Mutations in a nanobody designed against a bacterial PsbP C-terminal domain-containing protein

Target, a bacterial PsbP C-terminal domain-containing protein: MQKIKYILVFIFVLSLCKYSFSQKGFEFTDDSYKFKITFSEGWQKPKTEETDNKDVKSYNFSKKNDSSNTIMILAFKFQTIKKLDDFIYVLEKDASLNIPPKSGDFASMDAGNYEYKSVMYKDKNFTELIYYYVTKVEKAEENYAYMIRLISSKYNTKIENSFKDIVNSFKPQIQ

Starting nanobody, numbered sequentially rather than by an antibody scheme: EVQLVESGGGLVQAGGSLRLSCVASGIGASTEFMAWYRQPPGNERDWVATILLSLTSYADSVKGRFTVSRDNAKNTLYLQMNSLEPEDTATYYCWDVESDIWGQGTLVTVSS

Predicted complex (target, then binder):
């Protein structure tokens, strides 16, 4: 009985440890800004800042032992539906964001109750892949917008694929 | 339709202050996503500040001297301008990003 009990406890502990530690990445969920995103191994919980009115929040994700790659999210809580191209235009013009020059053309996706565009930006020091999202839920009290910046000083195809795996897991949690 | 009316411009000496107002009205009007621009005499319209909910952004030339704010109850956008310089002389416009509507502008003249 005691030997069987330790075997069952050991199996449960291994299963719990596997569940806790074999999830080599993590899923980040924000219930207030209505999104989830899954990070691969090595990424850490974000540093966050939120405005006093709780209508804008920033998330800065860093990778352990890797100063060359950063993922930043800026989330907005609007009372009305915003046009994606207007959202992009204003953010691209905001010099305080320090976005490098645009490189290439927008790729677009319309998922019905949200849509997004993405494009690459780069200069001699950094490459950024940026995704811009707006939600389009009619009759909702709130709609959301997001800017996801995937930033690398060592951008290559391996880094690009890693970033796309992460950002492709991003999903607005809207009705 | 959205209508924007700027006010509060005038003549002020260098080092002085002014507060501009932009009142938004009409169906679909809001202050959630707006900007201030200015047009110096004989020049193109330049970006001054953006408000995106509680996120505020400023051109380097005005950072630390100008502050944008909003009063949602009055549907009004403000631009507080301190430590004014002659180079701040311009017609100031508010812009509603969603409707692409501009106000008529209010003239600010800063004398040395």
């Amino acid at each position: 009985m005691q030997k069987i009990k330790y075997i069952l406890v050991f199996i449960f502990v291994l299963s719990l440890c596997k569940y806790s530690f074999s999830q080599k990445g993590f899923e980040f969920t924000d219930d207030s800004y209505k999104f989830k995103i899954t990070f691969s191994e090595g990424w850490q919980k974000p540093k966050t800042e939120e405005t006093d009115n709780k209508d804008v929040k920033s998330y800065n994700f860093s990778k352990k032992n890797d100063s060359s790659n950063t993922i930043m999210i800026l989330a907005f809580k609007f009372q009305t539906i915003k046009k994606l191209d207007d959202f992009i235009y204003v953010l691209e013009k905001d010099a305080s964001l320090n976005i490098p020059p645009k490189s290439g053309d927008f790729a677009s996706m319309d998922a019905g109750n949200y849509e997004y565009k993405s494009v690459m930006y780069k200069d001699k020091n950094f490459t950024e892949l940026i995704y811009y999202y707006v939600t389009k839920v009619e009759k909702a009290e709130e709609n959301y917008a997001y800017m996801i910046r995937l930033i690398s000083s060592k951008y290559n195809t391996k880094i690009e694929n890693s970033f796309k795996d992460i950002v492709n897991s991003f999903k607005p949690q809207i009705q | 339709e959205v209508q924007l009316v700027e006010s509060g411009g005038g003549l002020v000496q260098a080092g002085g202050s002014l507060r501009l107002s932009c009142v938004a009205s009409g169906i679909g009007a809001s202050t959630e996503f707006m900007a201030w621009y200015r047009q110096p005499p004989g020049n193109e319209r330049d970006w001054v500040a953006t408000i995106l909910l509680s996120l505020t952004s400023y051109a380097d030339s005005v950072k630390g001297r100008f502050t944008v704010s909003r009063d949602n109850a009055k549907n009004t956008l403000y631009l507080q301008m301190n430590s004014l310089e002659p180079e701040d002389t311009a017609t100031y416009y508010c812009w509603d990003v969603e409707s692409d509507i501009w106000g008529q502008g209010t003239l600010v003249t800063v004398s040395s």

All structures were predicted, and every binding outcome was computed from them rather than measured.

The first variant, F33R, replaced a CDR1 phenylalanine that packed against target helix residues D86, F87 and V90. With F33R in place, the binder was predicted to fall far below the starting design, which remained the current lead. No reliable pose emerged, possibly because a charged group suited this partly hydrophobic surface poorly.

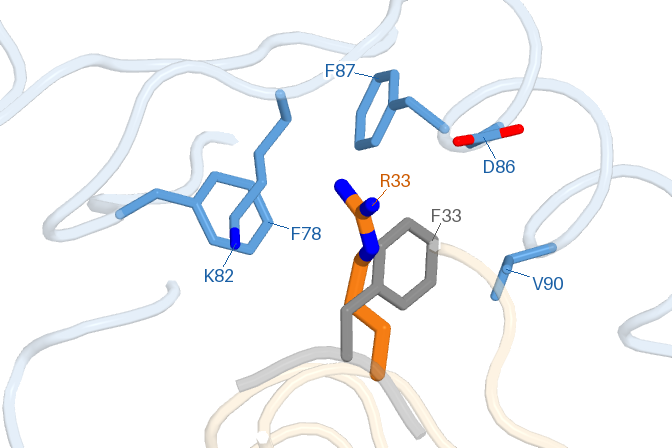
F33R beside target F78, K82, D86, F87 and V90, with the old side chain gray, the new one orange and target residues blue. The close-ups each come from a single predicted structure, whose polar contacts are dashed; the discussion ignores those that don't recur across predictions.

E98R changed a CDR3 glutamate that formed a salt bridge with target K82. It rendered the binder far less potent in prediction. The complex could not be modelled with confidence, plausibly because repulsion from K82 had replaced attraction.

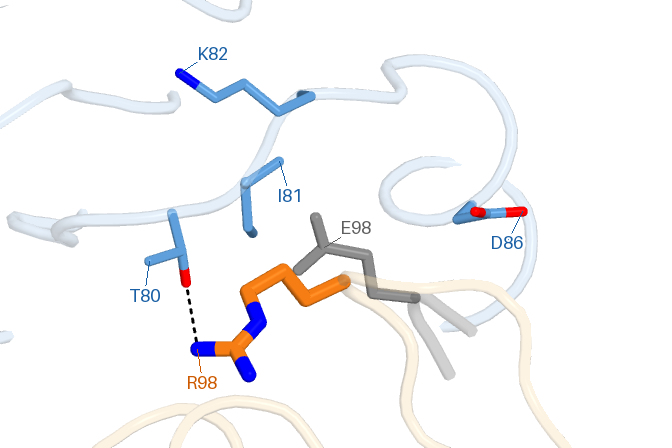
E98R beside target T80, K82 and D86.

E98K put lysine in place of the same bridging glutamate and was expected to weaken the complex. The binder shifted, K98 paired with target D55 and touched F78, and binder E32 lost target F78 and Q79. The new salt bridge apparently did not compensate.

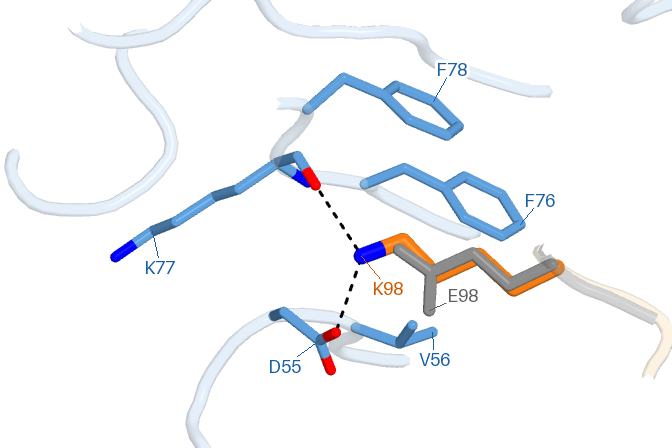
E98K near target D55 and F78, with the old binder laid onto the new pose.

E98D shortened that glutamate by one carbon. Predicted affinity went up, and this variant became the current lead. D98 kept the salt bridge and also packed against target K82, suggesting a closer fit for the shorter acid.

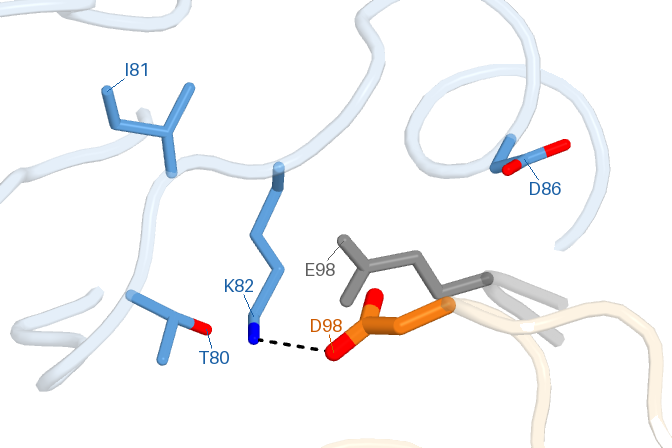
E98D beside target K82 and D86.

E32S removed a CDR1 glutamate that packed against target F78, Q79 and K82, hydrogen-bonded to T80 and the Q79 backbone, and bridged to K82. With it, the binder was predicted to underperform the current lead by a wide margin. S32 only grazed K82 and the pose moved, suggesting that the acid had anchored this loop.

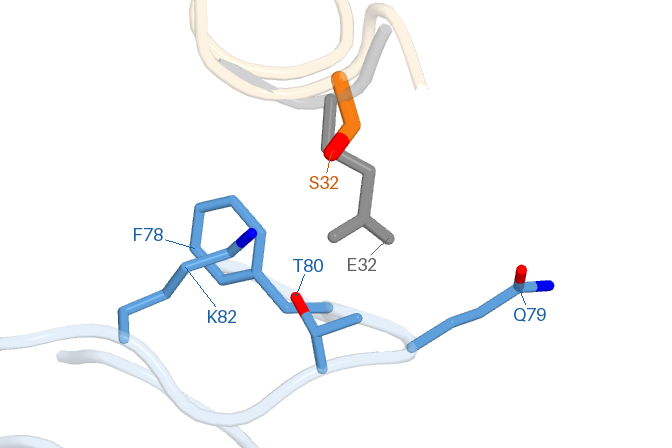
E32S beside target F78, Q79, T80 and K82.

L52I/D98Y altered a CDR2 leucine lying against target F76, F78 and F87, along with the aspartate paired with K82. The pair made modelled binding far weaker. I52 contacted target F76 and V90, Y98 packed on D86, and binder E32 lost its hydrogen bonds to Q79 and T80. Losing the K82 salt bridge was a plausible cause, although neither mutation was tested alone.

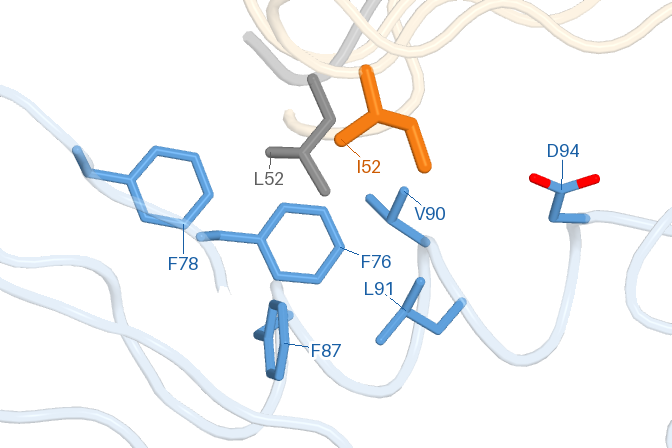
L52I among target F76, F78, F87 and V90.

S57K replaced a CDR2 serine that only brushed target D94 in the current lead. It was expected to weaken the complex. K57 formed a salt bridge with D94 and a hydrogen bond to target S96, while binder F33 lost target F87. The added polar contacts may not have repaid their cost in lost water and flexibility.

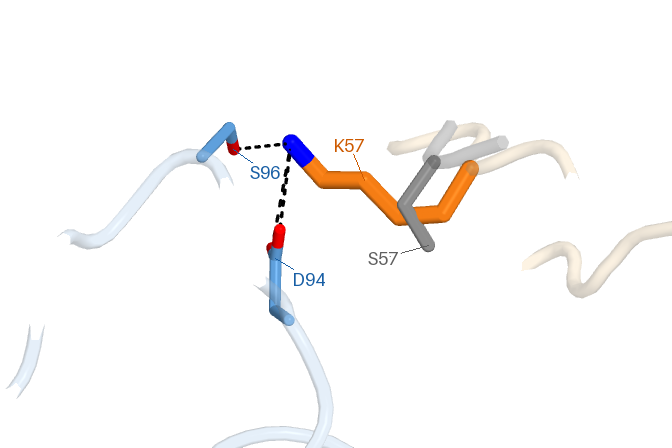
S57K beside target D94 and S96.

F33M exchanged the ring on target D86, F87 and V90 for a flexible nonpolar chain. Computed affinity rose, and the mutation was carried forward. M33 packed against target F78 and D86, while binder L52 gained V90 and L91 and framework W47 reached K93. Methionine may have let its neighbours settle closer to the helix.

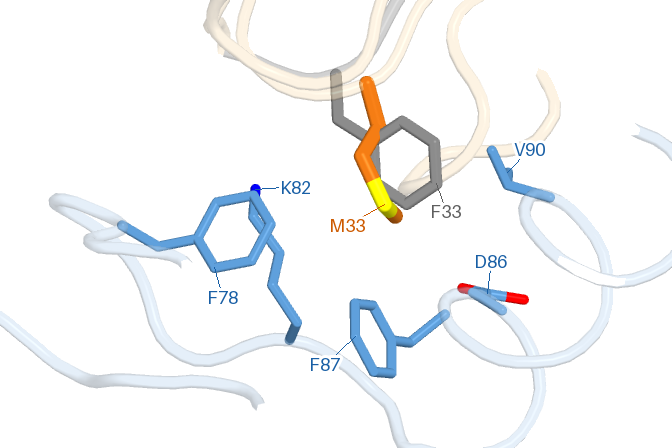
F33M beside target F78, D86, F87 and V90.

L52I/T56I changed two CDR2 residues: L52, then on target F76, F78, V90 and L91, and T56, in faint contact with target Q2. With both in place, the binder was predicted to outperform the current lead and replaced it. I52 retained F76, F78 and V90, while I56 had no stable contact. Binder M33 gained target K82, W47 moved from K93 to D94 and A95, and binder R70 lost its salt bridge to D55. Repacking may have helped, but neither mutation could be credited individually.

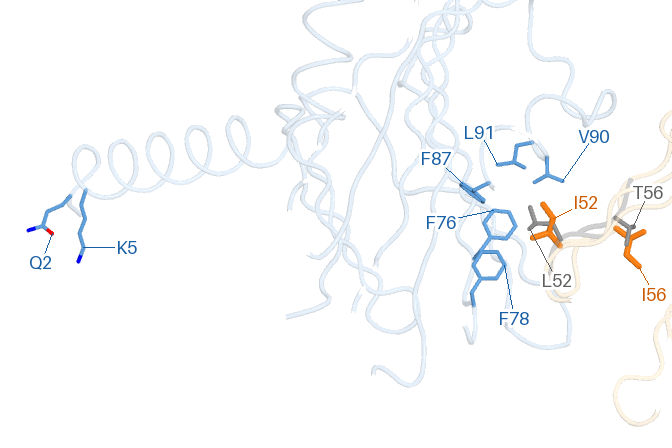
L52I/T56I with target Q2, F76, F78, V90 and L91.

L53F enlarged a CDR2 leucine nestled among target D55, V56, F76, K77 and F78. It rendered the binder far less potent in prediction. F53 lost F76, and backbone hydrogen bonds from binder S54 to target D55 and from binder E32 to target T80 disappeared. The ring was probably too bulky for the site.

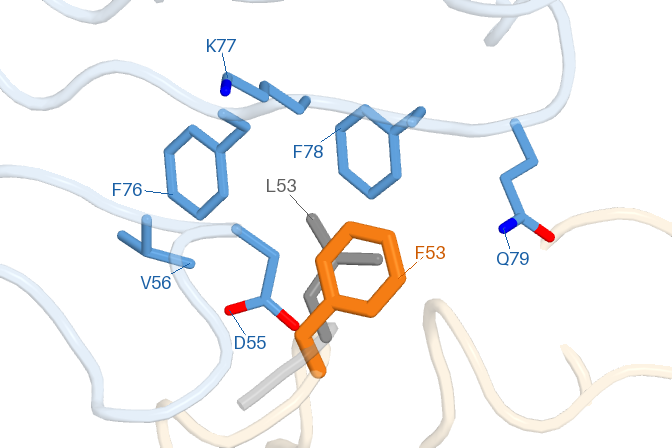
L53F among target D55, V56, F76, K77 and F78.

L55W enlarged a CDR2 leucine resting on target V56 and F76. It was expected to leave the complex about as stable, and was not retained. W55 additionally reached target L74, L91 and L97, so there was room, but the contacts did not explain the lack of benefit.

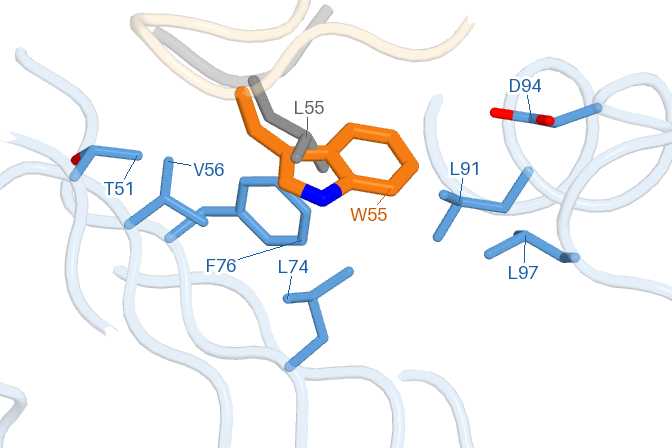
L55W among target V56, L74, F76, L91 and L97.

L53I moved the branch point of the leucine that touched target D55, V56 and F76 through F78. Predicted affinity went down. I53 lost K77, and binder S54 again lost its backbone hydrogen bond to D55, suggesting that shape mattered here as well as hydrophobicity.

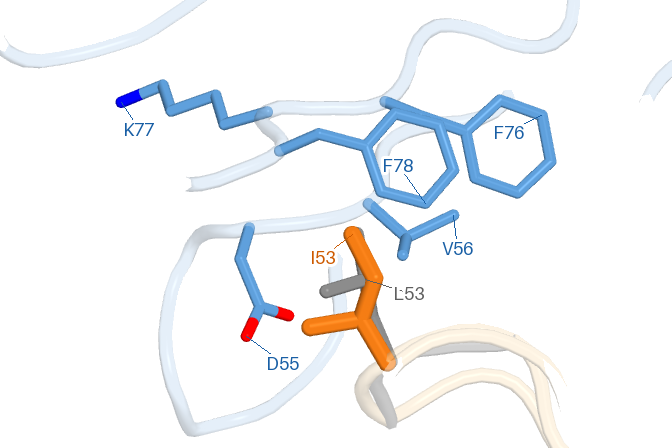
L53I among target D55, V56, F76, K77 and F78.

E32Y substituted an aromatic ring for the glutamate bonded to target Q79, T80 and K82. With it, the binder was predicted to fall well short of the current lead. The pose changed, Y32 found no lasting partner, and binder M33 lost target F78 and K82. As with serine, the missing charge was a likely cause.

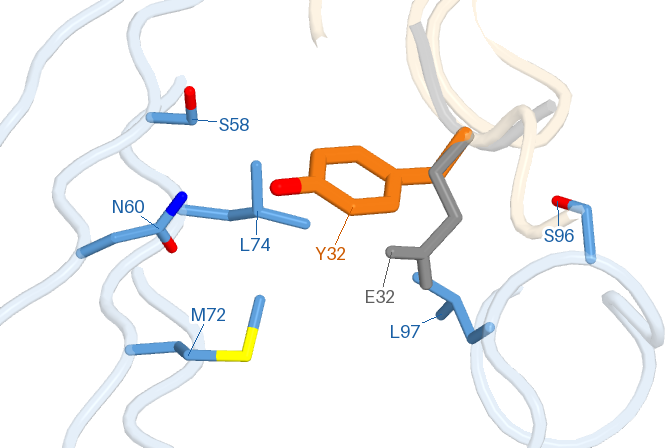
E32Y with target M72, L74, S96 and L97, with the old binder laid onto the new pose.

L53S/D98G cut back both the leucine beside target F76 and F78 and the aspartate paired with K82. Together they lowered modelled potency. S53 made only a hydrogen bond to the target K77 backbone, G98 skimmed K83 and D86, and binder S54 lost its bond to N53 and its backbone bond to D55. Lost packing, the lost salt bridge or both could have been responsible.

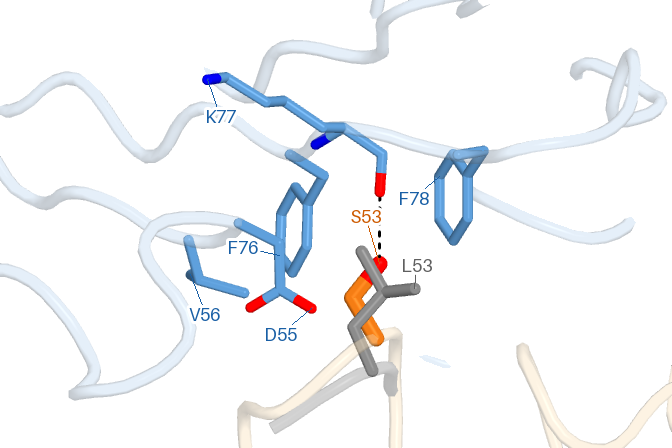
L53S beside target V56, F76, K77 and F78.

S57T added a methyl group to the serine now hydrogen-bonded to target D94. The complex was expected to be essentially unchanged in strength, and the current lead stayed. T57 kept the bond and added some packing on D94, consistent with the hydroxyl being the useful feature.

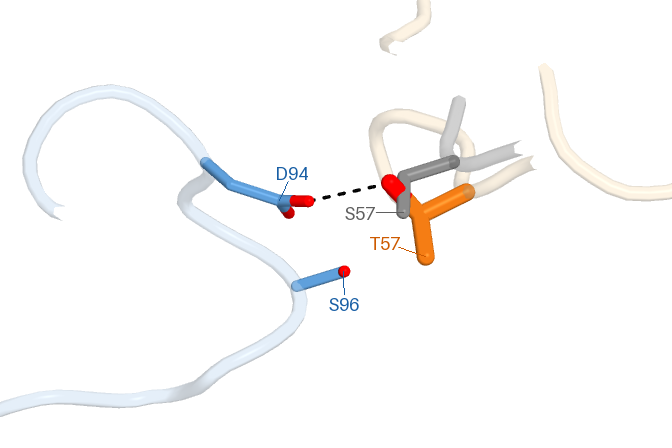
S57T beside target D94 and S96.

S57D replaced the same D94-bonded serine with an acid. Computed affinity fell. D57 hydrogen-bonded to target S96 and the backbone of A95 and S96, but repulsion from nearby D94 probably outweighed these gains.

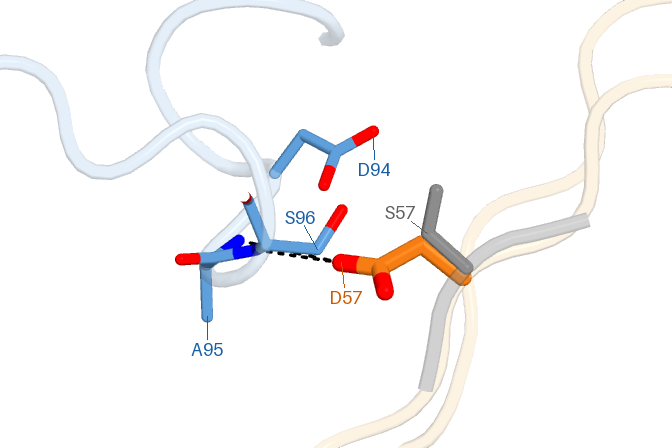
S57D beside target D94, A95 and S96.

S57A/V97A removed that hydroxyl and trimmed a CDR3 valine packed against target D86 and V90. With both in place, the binder was predicted to underperform the current lead. A57 touched D94 without a hydrogen bond, and A97 scarcely reached the helix. Either loss could have accounted for the decline.

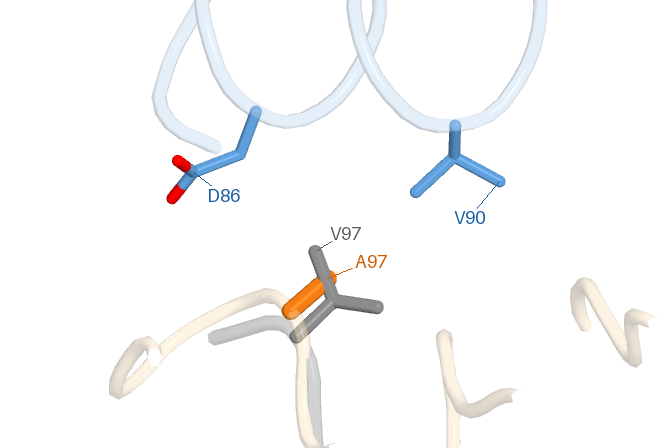
V97A beside target D86 and V90.

E32D/D98E swapped the lengths of the two acids bridging to target K82, of which E32 also bonded to Q79 and T80. The pair left the binder about equally potent in prediction and was not adopted. D32 lost those hydrogen bonds, and E98 avoided the close approach that D98 made to target D86. Both salt bridges survived, suggesting that charge mattered most, although opposing effects may have cancelled.

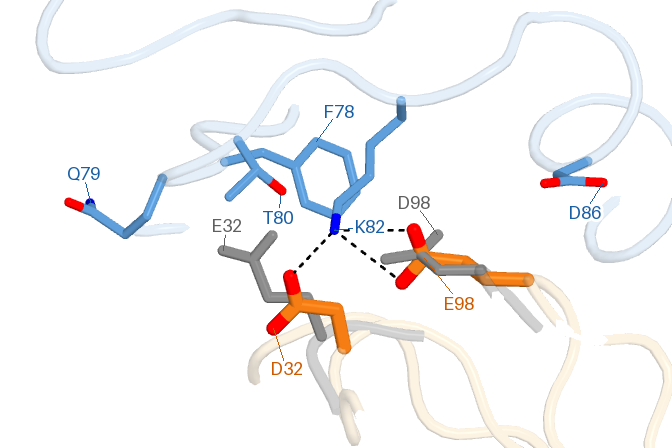
E32D/D98E beside target Q79, T80, K82 and D86.

The best design overall carried F33M/L52I/T56I/E98D. It had a confidently modelled interface and was predicted to bind far better than the starting nanobody.

Final sequence: EVQLVESGGGLVQAGGSLRLSCVASGIGASTEMMAWYRQPPGNERDWVATIILSLISYADSVKGRFTVSRDNAKNTLYLQMNSLEPEDTATYYCWDVDSDIWGQGTLVTVSS

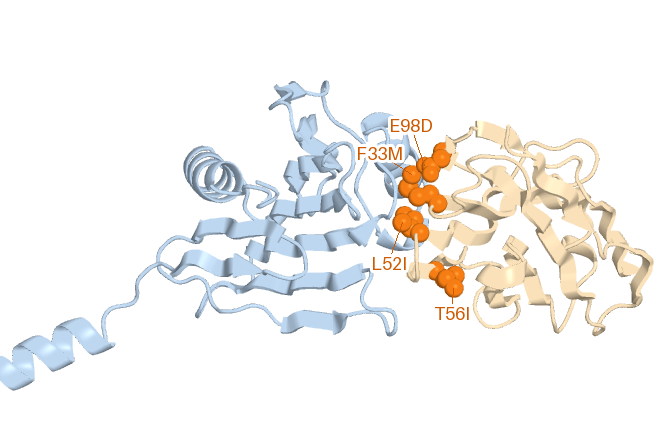
The final complex, with the target pale blue, the binder pale orange and side chains that differ from the start as orange spheres.

The predictions favored acids at binder positions 32 and 98, both paired with target K82, and a nonpolar core against target V56, F76, F78 and the helix bearing F87 and V90. Within that core they favored methionine at 33 and leucine at 53, accepted leucine or tryptophan at 55, and supported isoleucine at 52 only together with isoleucine at 56. At the edges they favored serine or threonine at 57 facing target D94, and the better designs kept binder S54 bonded to target N53 and D55 and binder W95 and V97 against the helix. They disfavored removing or reversing either acid, arginine at 33, a ring or beta branch at 53, and either charge at 57, even when the substitution added contacts.